A binder for this site has to cover nonpolar side chains scattered over helices, strands and loops, while accommodating the polar groups that lie among them. The target is a putative transcriptional regulator from Paenibacillus, possibly just one domain of it, and the binder is a 94-residue minibinder. All structures here are computed, and each change in binding reflects how a structure prediction model rates the variant's interface, with nothing measured.

Target sequence: MTVLNRALPEVNPSIQVIVKSNLRSFRKKNGETQDELARAIGVTRQTILKIEKNRQVPVFILAALLANHYNATIEEIFECSFN

Starting binder: SLFDDDDDDDDDYELLKDLFIEIYKIFGFPPDYYSNPRESLKEIKISAKEAYKLIKKALKKAKKKTKKKIKKLSRYVDQYVRMEKKILRQLISQ

This is the structural model for those sequences.
């Protein structure tokens, strides 16, 4: 399904401070490459890279699929933190 | 996937599919955090209300097996809405 690969808005540098992606930690704990994760949830590897580097806030569908894949909450994967 | 394990004999397949499509339409894109975060916060609250109305309606129609799937979707909506509100409230307070 290509809906998960729609152009997502780029994360403003300020949004990187507010939303901290723990996706890389979950992926590495699960022993997956970026490409393996991308294939499992139906997105490009570049999408996974942008999310892991806090460059992209995921839309609901992507956030839910990642949460389901890791049996975690969206909030555990996409932790909102402040300075 | 969130719904890949659905039984082919599930009478509520179309109900769940239609609910999923409607929730996708409501939350298809993140809000524009920076142009008007106060308006975006209002929009997220309206979107959440719409999503919960659809979820409640679907739960009334659904059989027991499908209710569990709808409740799981509802929990992800809760989590997503909380994340978006937290982001927007932080931006407003800055």

Each variant is made from, and compared with, the working design, meaning the best one so far. At first this is the starting binder.

What happens when Tyr76, in binder helix 3, is changed to Thr?

Result: Predicted affinity is lower. The tyrosine lies against target Phe60, Ala64, Ala67, Asn68 and Ile74, a patch that threonine is probably too short to span. The variant has no reliable modelled position on the target and is dropped.

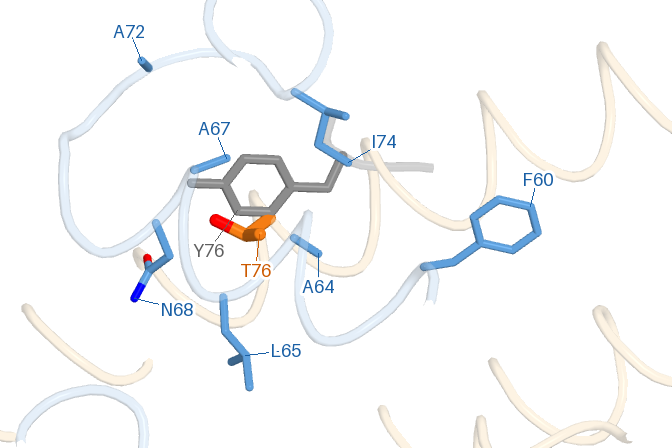
Tyr76 to Thr near target Phe60, Ala64, Asn68 and Ile74, with the old side chain gray, the new one orange and target residues blue. These views use one predicted model apiece and draw its polar contacts as dashes; a bond that most other predictions lack is treated as absent in the text.

How does Tyr24 to Trp, in binder helix 1, fare?

Result: It lowers predicted affinity, so Tyr24 stays. The tyrosine touches target Val3, Arg6 and Ile61. A bulkier indole may not fit among them, though the variant's placement is too uncertain to show this.

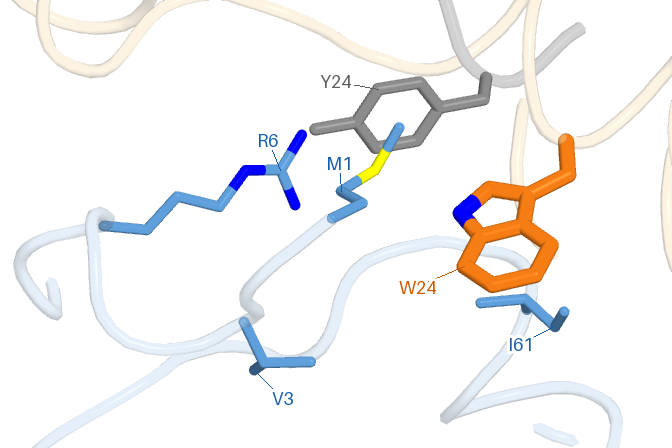
Tyr24 to Trp beside target Met1, Val3, Arg6 and Ile61.

What follows from pairing Pro30 to Met, in a binder loop, with Tyr80 to Met, in helix 3?

Result: The pair has lower predicted affinity and is set aside. Pro30 has no consistent target partner, whereas Tyr80 rests on target Val59 and Phe60 and hydrogen bonds to the Phe60 backbone. Losing that ring and bond is a plausible cause, but the new contacts are uncertain and neither replacement is tested alone.

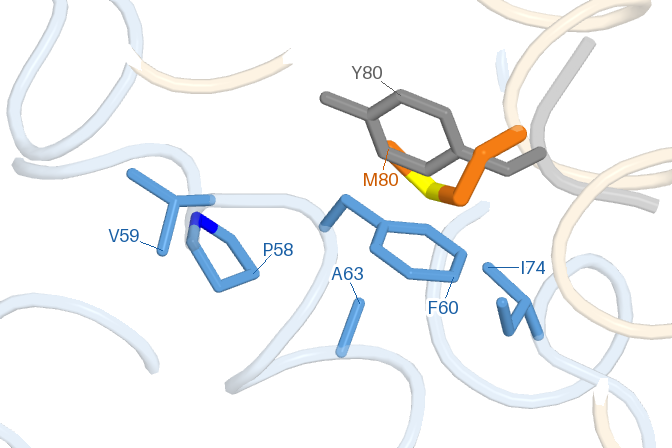
Tyr80 to Met among target Pro58, Val59, Phe60, Ala63 and Ile74.

What does Phe20 to Trp do in binder helix 1?

Result: Predicted affinity falls, and Phe20 is retained. Its ring makes a nonpolar contact with target Ile61. Tryptophan could crowd that contact or the binder's own helices, but no trustworthy complex emerges to settle the matter.

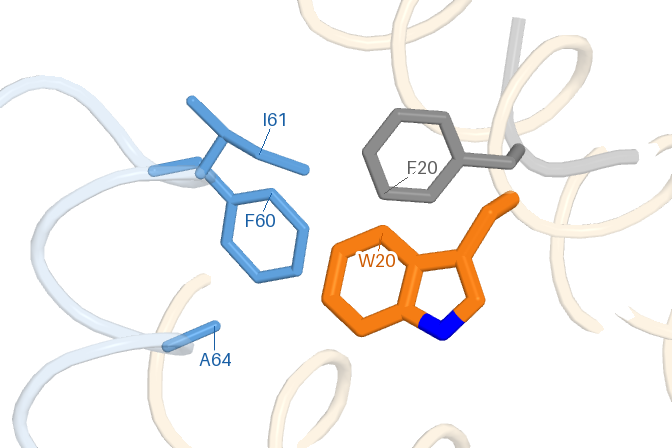
Phe20 to Trp near target Phe60, Ile61 and Ala64.

How do Gln79 to Lys and Ile87 to Trp, both in binder helix 3, perform together?

Result: They give lower predicted affinity, and neither is kept. Gln79 meets target Thr73 and Ile74 and hydrogen bonds to the Ile74 backbone, while Ile87 sits against target Val19 and Cys80. The variant cannot be placed with confidence, and the missing amide, the added bulk or both could be responsible.

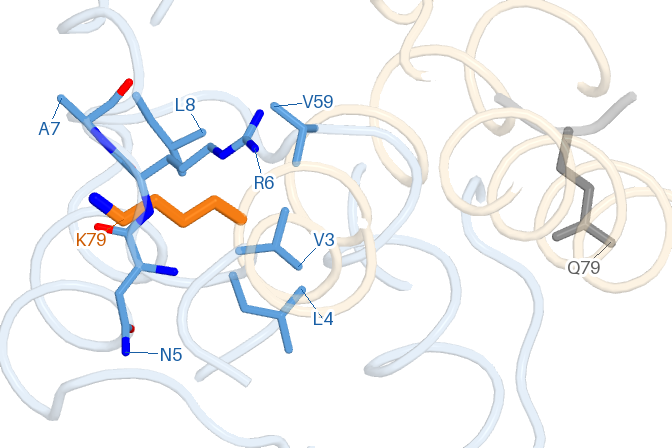
Gln79 to Lys, with the variant overlaid on the earlier pose and target Val3 through Leu8 and Val59 drawn.

What if binder helix 3 carries both Tyr76 to Gln and Tyr80 to Leu?

Result: Predicted affinity is lower, leaving the working design unchanged. Both tyrosines contact target Phe60, with Tyr76 also covering the Ala64 and Ala67 surface. Removing both rings probably strips away much of this packing, although the variant yields no dependable binding geometry.

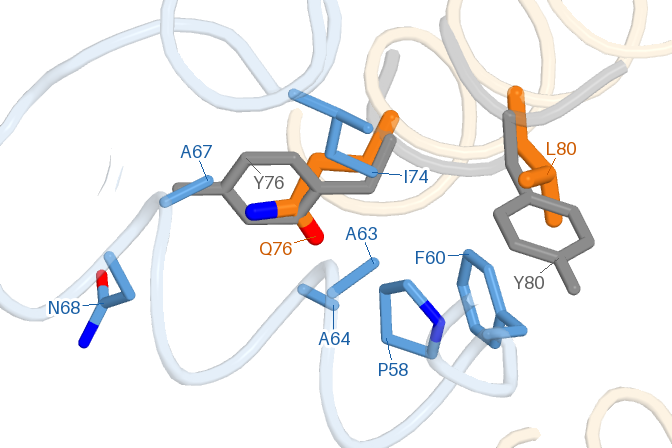
Tyr76 to Gln and Tyr80 to Leu, overlaid on the earlier pose near target Phe60, Ala64 and Ile74.

What is the effect of Tyr76 to His with Gln90 to Arg, farther along binder helix 3?

Result: This variant is lower in predicted affinity and is discarded. Histidine offers a smaller, more polar ring to the patch around target Phe60 and Ala64, and arginine brings a charge where Gln90 touches target Ile18 and Phe82. Either may suit these oily neighbours poorly, but the new contacts cannot be assigned.

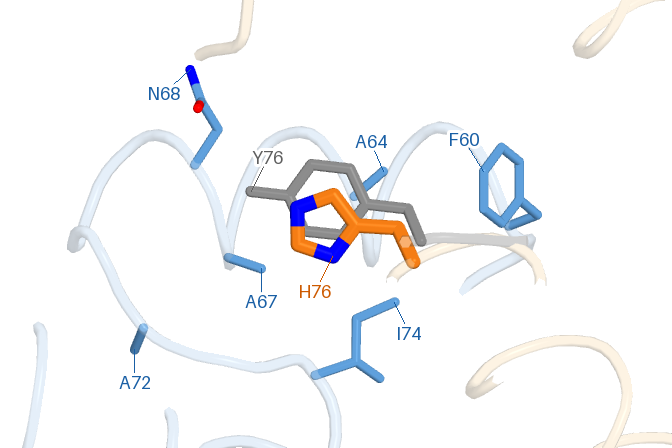
Tyr76 to His beside target Phe60, Ala64, Ala67, Asn68 and Ile74.

How does the binder respond to Gln90 to Ile alone?

Result: Predicted affinity is much higher, and this variant becomes the working design. Isoleucine touches the same target residues as glutamine, Ile18 and Phe82. The likely benefit is a better chemical match, since a hydrocarbon side chain can settle against them without the cost of pulling an amide out of water. The gain comes even though binder Met83 loosens its contact with target Cys80.

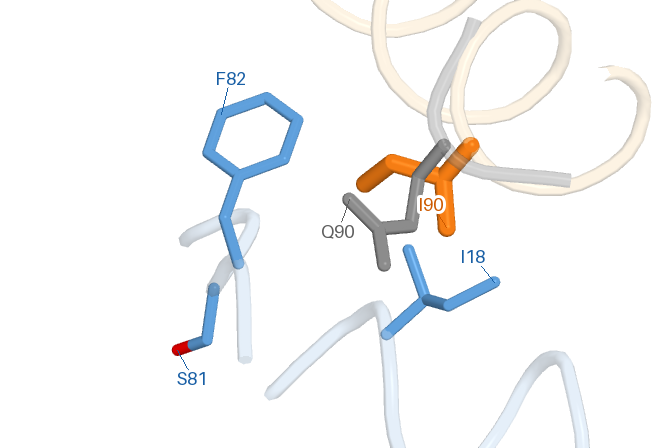
Gln90 to Ile next to target Ile18, Ser81 and Phe82.

What comes of Tyr76 to Phe in binder helix 3?

Result: Predicted affinity is about the same, and the working design keeps Tyr76. Phenylalanine preserves the packing against target Phe60, Ala64, Ala67, Asn68 and Ile74. Set beside the threonine, glutamine and histidine variants, this suggests that the six-membered ring matters far more than its hydroxyl.

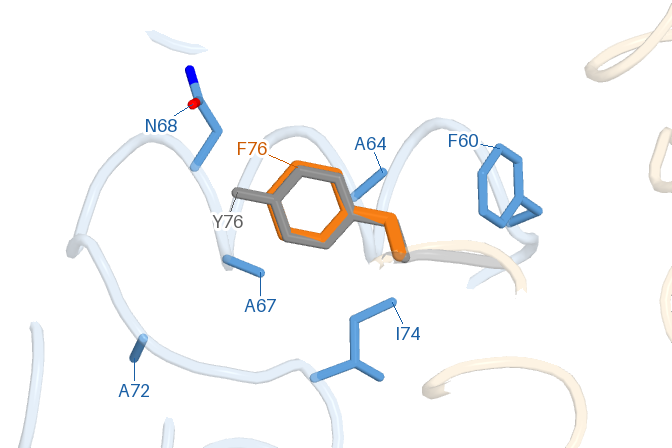
Tyr76 to Phe among target Phe60, Ala64, Ala67, Asn68 and Ile74.

What happens with Leu2 to Val, in the binder's N-terminal loop, plus Tyr80 to Trp in helix 3?

Result: Together they lower predicted affinity and are not carried forward. Leu2 only grazes target Ala64 and Leu65, and valine likewise grazes Asn68. Tyr80 now rests on target Phe60, while tryptophan also reaches Pro58, Val59, Ala63 and Ile74. However, binder Phe20 loses target Ile61, and binder Tyr33 loses target Ile15, so wider local contact may come at the expense of fit elsewhere.

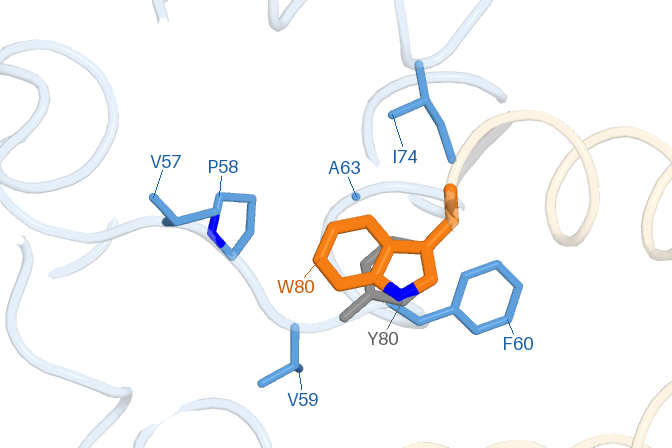
Tyr80 to Trp beside target Val57 through Phe60, Ala63 and Ile74.

How do Met83 to Leu and Ile90 to Met, both in binder helix 3, fare?

Result: Predicted affinity rises sharply, and both replacements enter the working design. Met83 only brushes target Val57, Ile74, Glu75, Phe78 and Cys80, whereas leucine packs against Val57 and Phe78. Met90 keeps target Phe82 and trades Ile18 for Val17, Cys80 and Ser81. Binder Leu91 also gains target Val17, while binder Tyr24, Tyr33 and Tyr34 lose target Val3, Ile15 and Asn12, respectively. A branched leucine and a flexible methionine may seat the helix better on the target's strands, but their contributions cannot be separated.

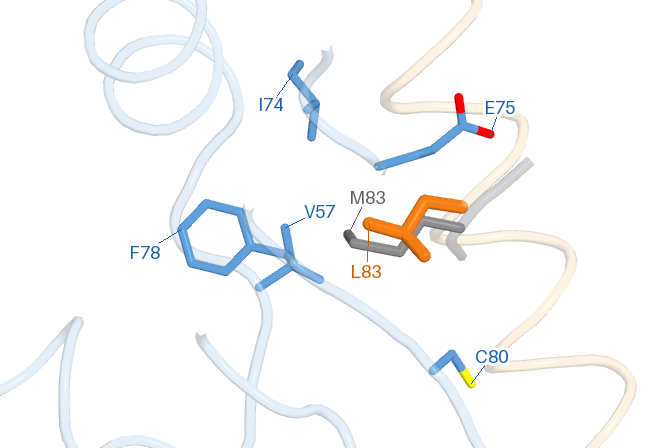
Met83 to Leu among target Val57, Ile74, Glu75, Phe78 and Cys80.

What does combining Tyr80 to Phe with Ile87 to Arg do in binder helix 3?

Result: Predicted affinity is much lower, so neither is adopted. In the working design, Tyr80 contacts target Val57 and Phe60, and Ile87 contacts target Val19 and Cys80. Burying arginine's charge at that nonpolar spot is probably costly, though the lost tyrosine hydroxyl may contribute. The variant's position on the target is unresolved.

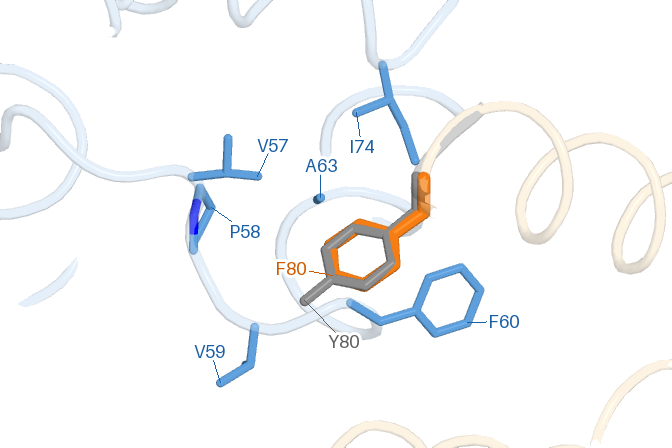
Tyr80 to Phe, overlaid on the earlier pose near target Val57 through Phe60, Ala63 and Ile74.

What is the outcome of Gly28 to Asn, in a binder loop?

Result: Predicted affinity is essentially unchanged, and Gly28 remains. Both residues merely skim target Val59, so the added amide appears to have little to gain or disturb.

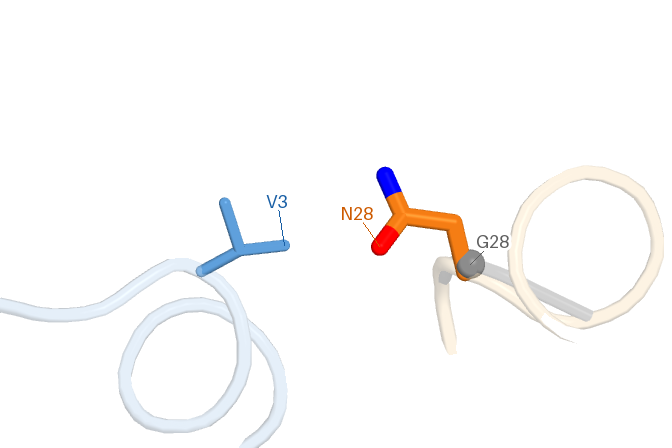
Gly28 to Asn, with the old binder overlaid on the new pose and target Val3 drawn.

How about Phe27 to Leu, in the same binder loop?

Result: Predicted affinity drops steeply, and Phe27 stays. Leucine still touches target Phe60, as phenylalanine does, but the binder shifts. Its Phe20 now meets target Phe60, and its Tyr80 picks up target Val59 and Ala63. These additions do not compensate, which suggests that the aromatic pairing helps set the binder's orientation in a way leucine cannot.

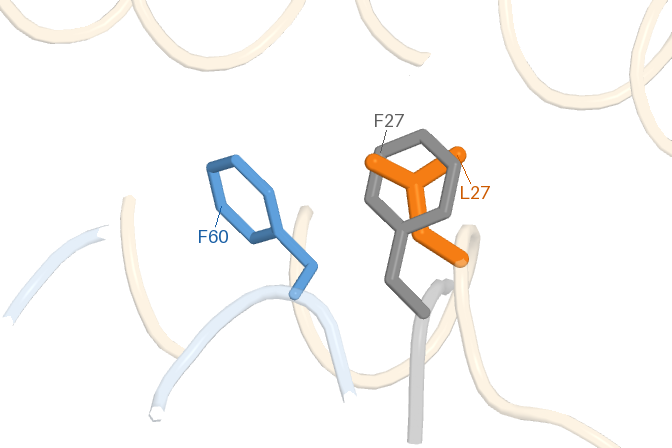
Phe27 to Leu beside target Phe60, with the old binder overlaid on the new pose.

What does Tyr80 to Trp do by itself in binder helix 3?

Result: It gives lower predicted affinity and is not retained. Tyrosine lies against target Val57 and Phe60, while tryptophan keeps Phe60 but exchanges Val57 for Ile74. As in the earlier paired variant, the larger ring seems a poorer match in shape.

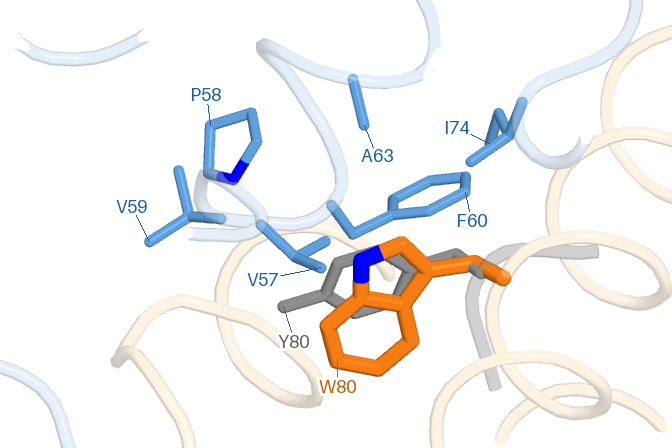
Tyr80 to Trp near target Val57, Phe60 and Ile74.

What happens when Lys63 to Ser, in a binder loop, accompanies Tyr80 to Phe in helix 3?

Result: Predicted affinity is lower, and the working design stands. Binder position 63 has no regular target contact with either side chain. Phe80 keeps target Phe60 but swaps Val57 for Val59, and the binder moves. Its Phe29 gains a backbone hydrogen bond with target Arg6, and its Phe29 and Tyr34 reach target Pro9. Meanwhile, binder Met90 loses target Val17 and Ser81, and binder Leu91 loses Val17. The Tyr80 hydroxyl may help hold the helix in place, but an indirect effect of Ser63 cannot be excluded.

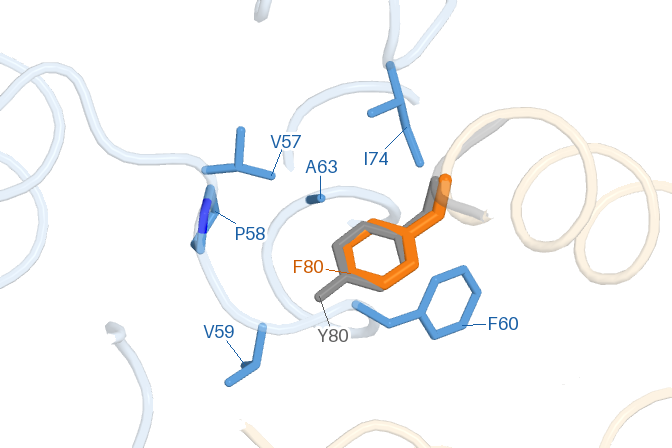
Tyr80 to Phe near target Val57, Val59 and Phe60, with the old binder overlaid on the new pose.

The best design overall differs from the start by Met83 to Leu and Gln90 to Met, the latter reached by way of isoleucine. Its predicted affinity is much higher than the starting binder's, and its interface is modelled with confidence.

Final binder: SLFDDDDDDDDDYELLKDLFIEIYKIFGFPPDYYSNPRESLKEIKISAKEAYKLIKKALKKAKKKTKKKIKKLSRYVDQYVRLEKKILRMLISQ

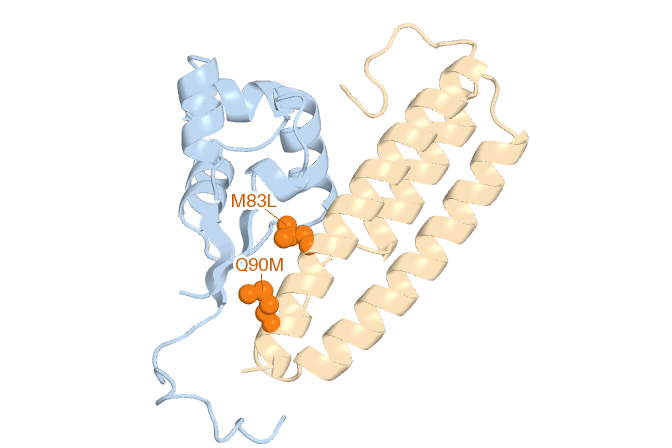
The whole final complex, with the target pale blue, the binder pale orange, and binder Leu83 and Met90 as orange spheres.

The predictions favor a binder that surrounds target Phe60 with nonpolar side chains, here Ile23, Phe27, Leu73, Tyr76, Val77 and Tyr80. Binder position 27 prefers phenylalanine to leucine, and position 76 accepts tyrosine or phenylalanine. Position 80 does best with tyrosine, though only tryptophan is tested there in isolation. Polar contacts border this core in the model, joining binder Lys72 to target Asn68, binder Gln79 to the target Ile74 backbone, and binder Arg82 to target Glu75 in a salt bridge. Their individual worth is untested.

Toward the target's strands, the predictions favor medium-sized nonpolar side chains on helix 3: Leu83 against target Val57 and Phe78, Ile87 against Val19 and Cys80, and Met90 against Val17, Cys80 and Phe82. They disfavor glutamine at binder position 90, small or polar replacements at 76, and tryptophan at 20, 24 or 80. Paired variants also argue, less directly, against bulk or charge at 87. On this target, matching shape and polarity appears to count for more than simply touching more residues.